# Substitutions in a nanobody against a DUF551 domain-containing protein

An aspartate in a loop of the target, a DUF551 domain-containing protein from Pseudomonadota, offers the starting nanobody both backbone hydrogen bonds and a negative charge. The surrounding site is rich in tryptophan and methionine.

Target sequence: MSEQAYRAAVDAAVARWRLDRRGEPLTCLAFDGALPGRCHENAAAYVTKHGGEVVRGFLVMHPDGWPEVWVMPHSVVRTETGLVDVTLPADQLRWLGFYPLLDAIDGFEKLAQRFTRESRPIAL

Starting nanobody sequence: EVQLVESGGGLVQPGGSLTLSCAASGFTVSPSLMAWYRQAPGKKRELVAGIILGRFPAYADSVKGRFTISRDNAKNSVYLQMNSLRAEDTAVYYCAANGADSPFSLRSMDYWGQGTLVTVSS

All structures here are modelled, so every effect on binding is a prediction rather than a measurement. Residues are numbered sequentially along each chain, not by an antibody scheme.

The aspartate, target D64, meets binder residues F104 to R107 in CDR3, while binder D101 forms a salt bridge with target R94. In CDR2, binder I52, F56 and A58 cover the target's strand residues M61, W70 and M72. Framework residue L47 rests against target W66.

## F56E+A58W

F56E+A58W pushes predicted binding downward relative to the starting design. Originally, binder F56 lies against target M72 and R117, and binder A58 against target W70. The mutant cannot be placed reliably. A carboxylate may suit this largely nonpolar patch poorly, or tryptophan may crowd the space that alanine fills.

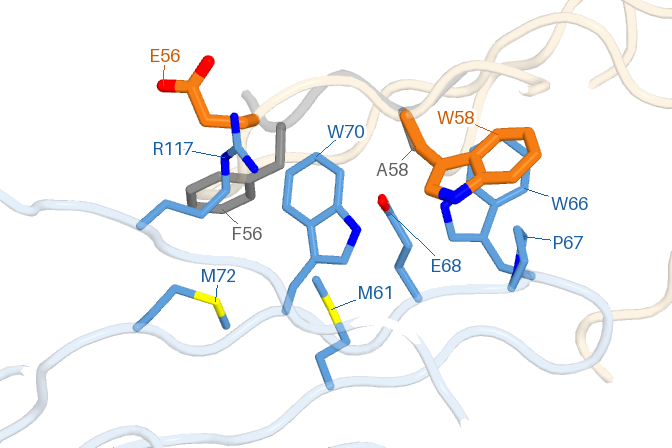
F56E+A58W laid onto the earlier pose, with old side chains gray, new ones orange, and target residues including W70, M72 and R117 blue. The close-ups each come from a single predicted structure, whose polar contacts are dashed; the text counts only contacts that most of the models share.

## G50E+S102K

For binding to the target, G50E+S102K is predicted to be harmful. Binder G50 in CDR2 has no stable target contact, and S102 in CDR3 only grazes target W95. Both become long, charged residues that may be hard to accommodate, but the mutant has no dependable binding geometry to show the cause.

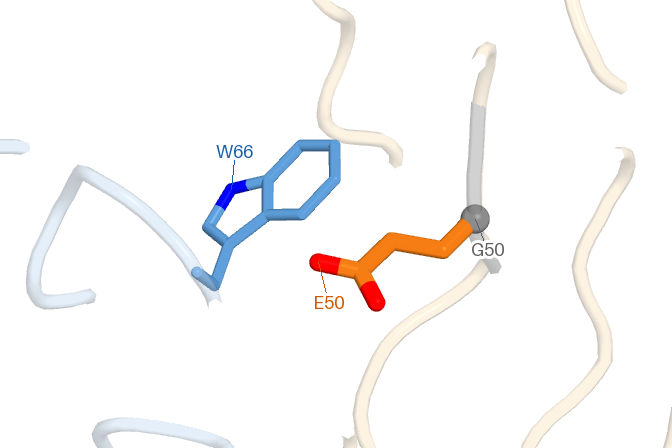
G50E overlaid on the earlier pose, with target W66.

## F56N+S102I

The F56N+S102I mutant is modelled as a looser binder than the starting design, and its placement is uncertain. Asparagine removes the CDR2 ring that meets target M72 and R117, while isoleucine adds branched bulk where binder S102 brushes target W95. Lost aromatic packing is a plausible cause, although neither substitution is tested alone.

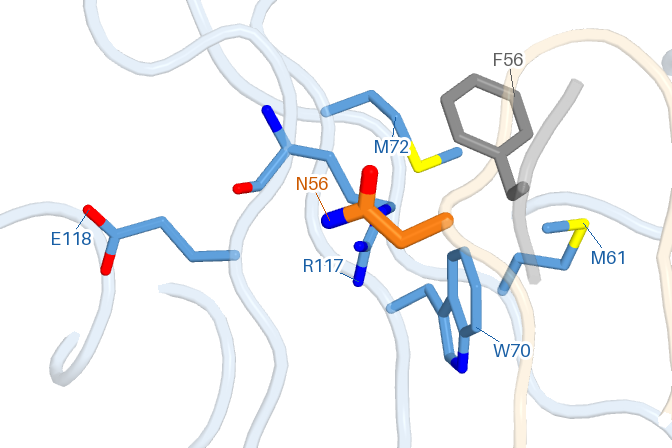
F56N overlaid on the earlier pose, with target M61, W70, M72 and R117.

## A58T+S105N

A58T+S105N is classed as affinity-reducing in the prediction. Binder A58 sits against target W70, and binder S105 hydrogen-bonds to target D64. Slightly larger side chains could disturb either close fit, but the mutant's contacts are too uncertain to tell.

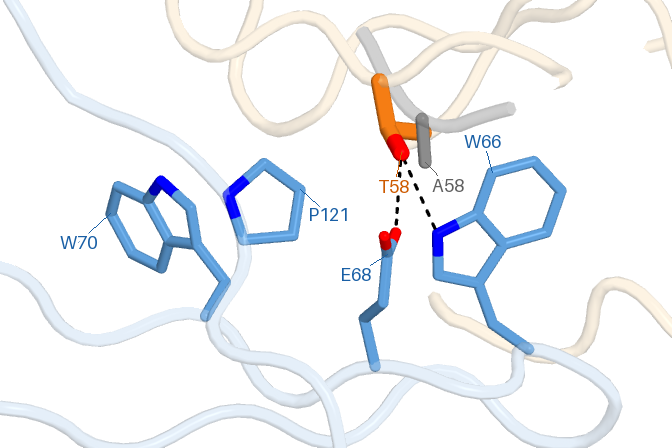
A58T with target W66, E68, W70 and P121.

## P103F+R107Q

P103F+R107Q seems to diminish computed affinity. In CDR3, P103 leans on target W95, while R107 lies along target D64 and G65 and forms a salt bridge with the aspartate. Glutamine cannot supply that charge, and phenylalanine removes proline's backbone restraint. No trustworthy pose emerges, and the starting design remains the best so far.

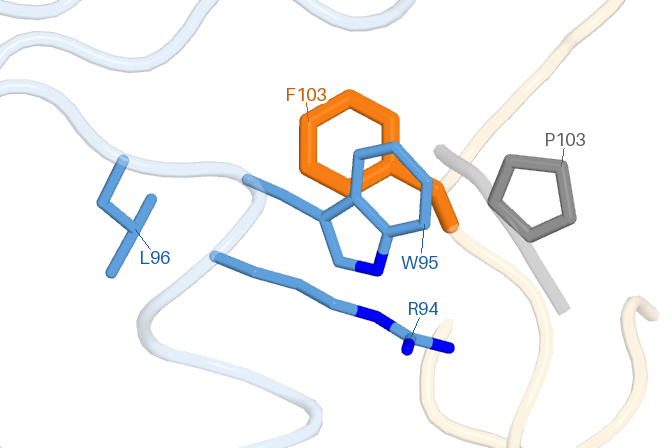
P103F overlaid on the earlier pose, with target R94, W95 and L96.

## R55M+P57T

R55M+P57T pushes predicted binding upward. In CDR2, R55 has no lasting target contact, whereas M55 packs against target M72 and makes a backbone hydrogen bond to target R117. Methionine probably suits this spot because it is nonpolar and avoids placing a positive charge near an arginine. Binder position 57 trades a faint contact with target R117 for one with W70.

Elsewhere, binder P31 reaches target D91, binder F56 reaches target M61, and binder A100 gains a backbone hydrogen bond to target W95. Both substitutions are carried forward.

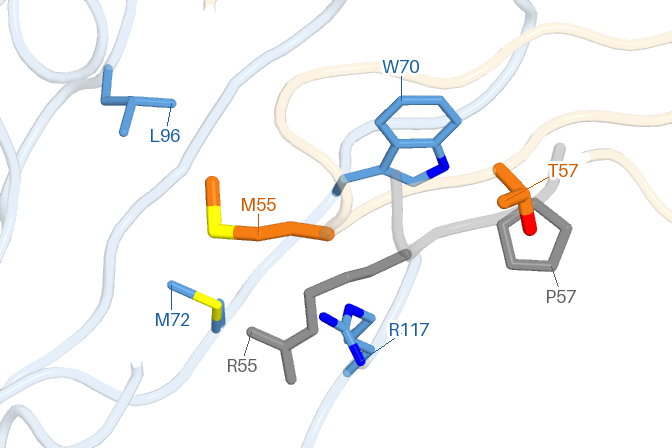
R55M+P57T with target W70, M72, L96 and R117.

## D101L+F104I

For target binding, D101L+F104I is computed to be detrimental. Binder L101 gives up the salt bridge to R94 on the target helix and only skims R94 and W95. Binder I104 keeps phenylalanine's contacts with target M61, P63, W95 and the D64 backbone. The lost charge pair is therefore a likely contributor, but the pose also shifts: binder P31 and I52 lose contacts, while L106 and R107 gain them.

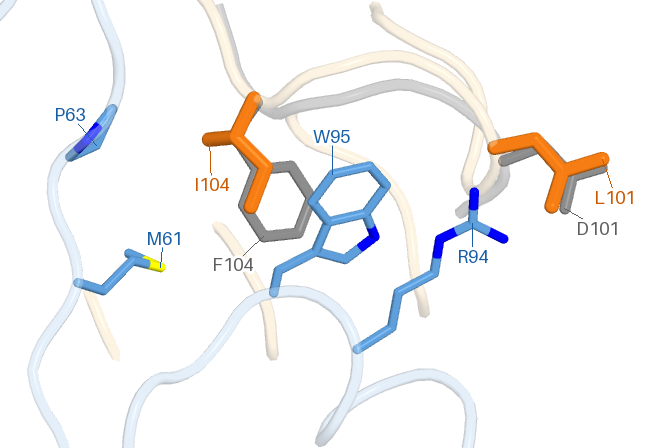
D101L+F104I with target M61, P63, R94 and W95.

## S30D+Y59W

With S30D+Y59W, the nanobody is expected to bind far more loosely than the best design so far. Beforehand, S30 in CDR1 hydrogen-bonds to target Q92, and Y59 in CDR2 lightly touches target W66. Aspartate may disrupt that bond and tryptophan may be too bulky, but no reliable complex is available to distinguish these explanations.

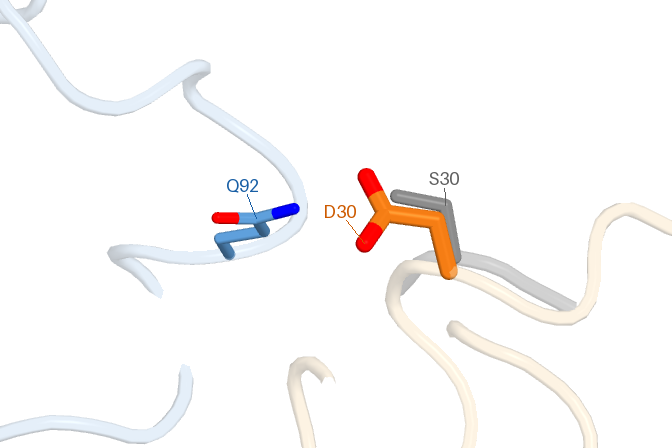
S30D overlaid on the earlier pose, with target Q92.

## F56V+Y59N

The prediction marks F56V+Y59N as affinity-reducing. Binder F56 spans target M61, W70 and M72, whereas V56 merely grazes target R117. Binder N59 loses tyrosine's marginal contact with target W66. The larger loss of contact is at position 56, suggesting that valine is too short to cover the strand surface.

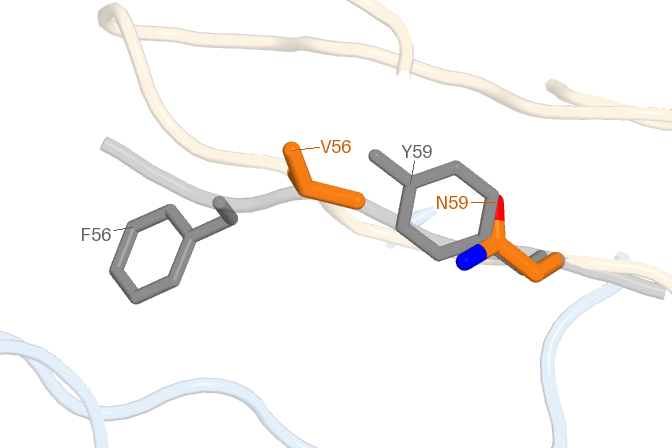
F56V+Y59N with the old binder laid onto the new pose and no target residue close enough to draw.

## A100P+L106F

A100P+L106F appears to enhance modelled affinity. Binder F106 retains leucine's backbone hydrogen bond with target D64 and its packing against W66, and also covers target P63 and G65. The broad ring may fit this loop better. Binder P100 loses the backbone hydrogen bond to target W95 and only brushes R94 and W95, though it may stiffen CDR3.

Binder M55 and F56 now reach target L96, and binder L53 gains packing against target W95 as P103 loses it. Both substitutions are kept.

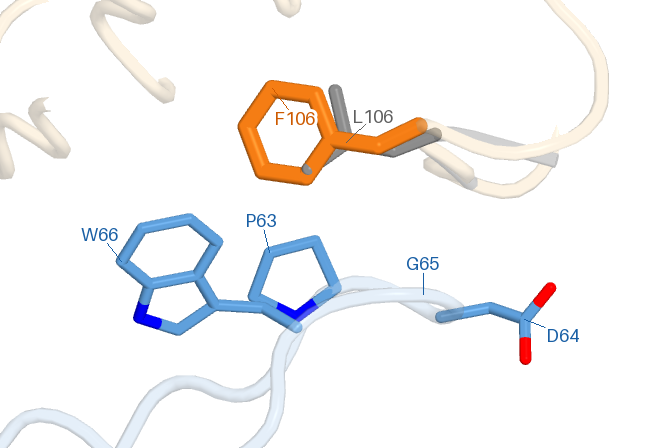
L106F with target P63, D64, G65 and W66.

## F106V+R107K

F106V+R107K moves predicted binding downward. Binder K107 preserves the salt bridge to target D64. Binder V106 keeps its backbone hydrogen bond but no longer reaches target P63, and binder M55 and F56 lose target L96. Since the charge pair survives, reduced nonpolar packing is the more evident explanation.

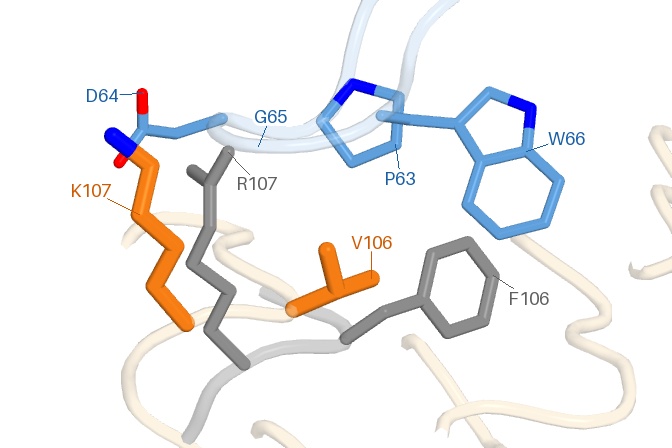
F106V+R107K with target P63, D64, G65 and W66.

## I52V

For binding to the target, I52V is predicted to be beneficial. In CDR2, I52 contacts target M61 and W70, while the smaller V52 retains only W70 in this model. A hydrogen bond that binder T57 has by now formed with target R117 also disappears. These contacts do not explain the improvement. I52V is carried forward.

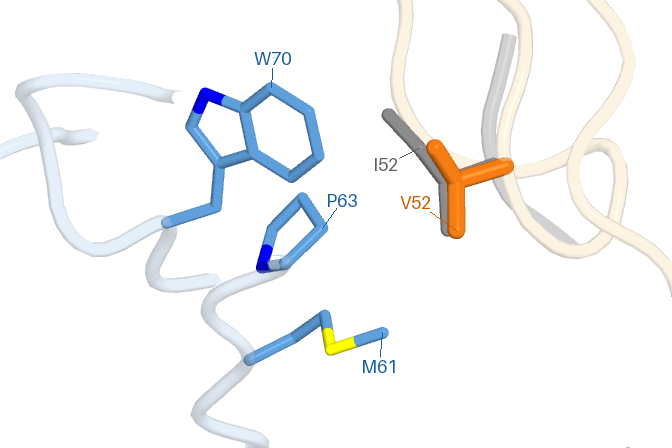
I52V with target M61, P63 and W70.

## V52Y

V52Y yields a looser predicted binder than the best design so far. Binder Y52 exchanges target W70 for M61 and hydrogen-bonds to the backbone of target Q92, while binder F56 gains target V71. However, binder L53 loses its own backbone hydrogen bond to Q92 and its packing against target W95 and L96. The large ring apparently displaces its neighbour from the target helix.

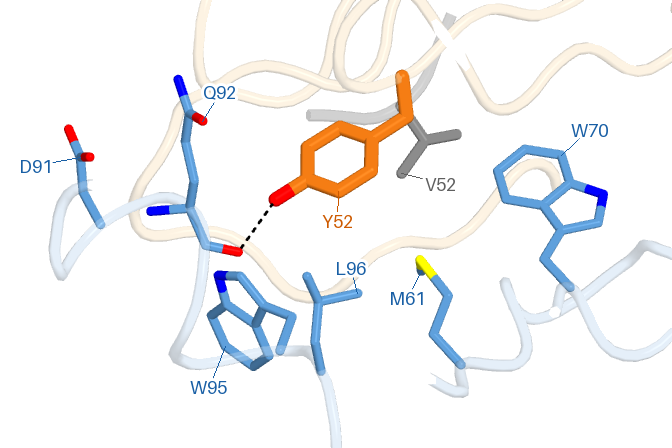
V52Y with target M61, W70, Q92, W95 and L96.

## L33Y+F56H

L33Y+F56H is computed to be strongly affinity-reducing. L33 in CDR1 scarcely meets target P63, but binder F56 now lies among target M61, W70, M72, L96 and R117. The mutant has no well-defined pose. Smaller, more polar histidine may fill that site poorly, although the added bulk of Y33 could also contribute.

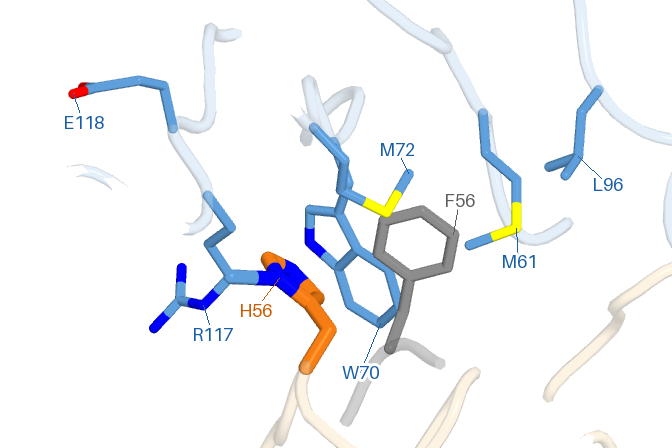
F56H with target M61, W70, M72, L96 and R117.

## F104P+M109I

F104P+M109I seems to raise predicted affinity. Binder P104 loses phenylalanine's contact with target M61 but keeps the packing against W95 and the backbone hydrogen bond with D64. Position 109, also in CDR3, has no persistent target contact before or after. Binder M55 gains target Q92, and binder P103 regains target W95. Proline may hold the loop in a suitable shape, though an indirect effect of I109 is also possible. Both substitutions are retained.

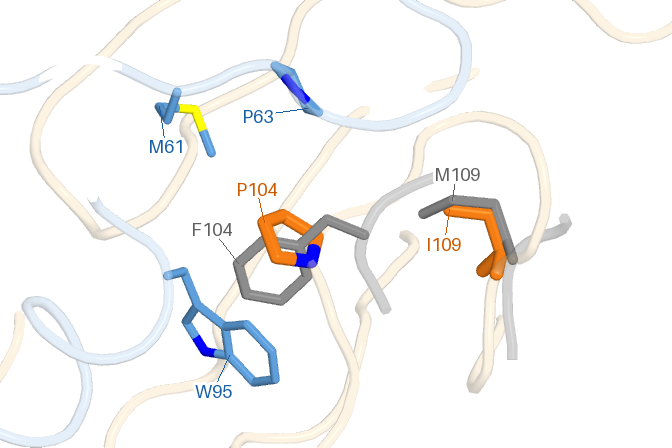
F104P+M109I with target M61, P63 and W95.

## F106M+R107Y

F106M+R107Y pushes modelled binding sharply downward. Binder Y107 still lies against target D64 and G65 but cannot form the salt bridge. Binder M106 keeps target W66 and the backbone bond to D64, yet loses P63. Binder V52 and P104 pick up that proline, while binder M55 and S105 lose packing against target Q92 and D64, respectively. Removing both the charge and the ring at 106 probably weakens the hold on the target loop.

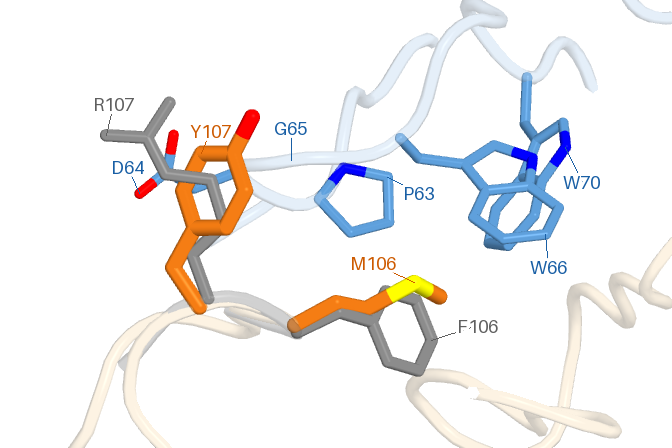
F106M+R107Y with target P63, D64, G65, W66 and W70.

## I52V+R55M+P57T+A100P+F104P+L106F+M109I

The best design overall combines these substitutions. It is predicted to bind far better than the starting nanobody, and its interface is modelled with confidence.

Final sequence: EVQLVESGGGLVQPGGSLTLSCAASGFTVSPSLMAWYRQAPGKKRELVAGIVLGMFTAYADSVKGRFTISRDNAKNSVYLQMNSLRAEDTAVYYCAANGPDSPPSFRSIDYWGQGTLVTVSS

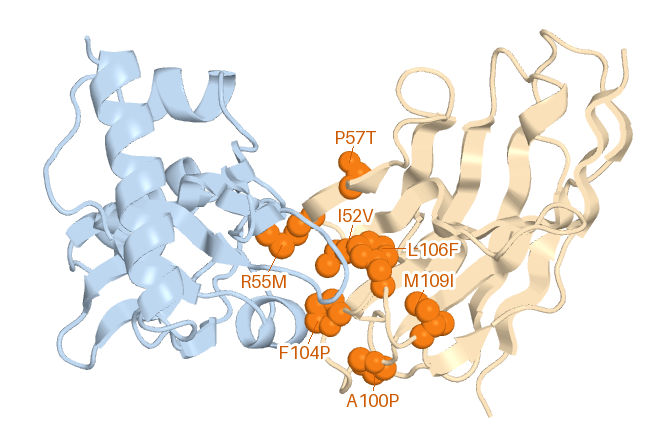
The whole final complex, with the target pale blue, the binder pale orange and side chains that differ from the start as orange spheres.

In CDR3, the predictions favor backbone hydrogen bonds from binder positions 104 and 106 to target D64, supported by serine at 105 and a positive charge at 107. They favor phenylalanine at 106 against target P63 and W66, and aspartate at 101 opposite target R94. Prolines at 100 and 104 are accommodated, although each arrives with another substitution.

In CDR2, the favored arrangement covers the target's strands with phenylalanine at 56, methionine at 55, compact valine at 52 and alanine at 58, leaving binder L53 free to meet target Q92, W95 and L96.

The predictions disfavor tyrosine at binder position 52. On the evidence of paired substitutions, they also argue against smaller or polar residues at 56, added bulk at 58, removing the ring at 106, and giving up the salt bridges at 101 and 107.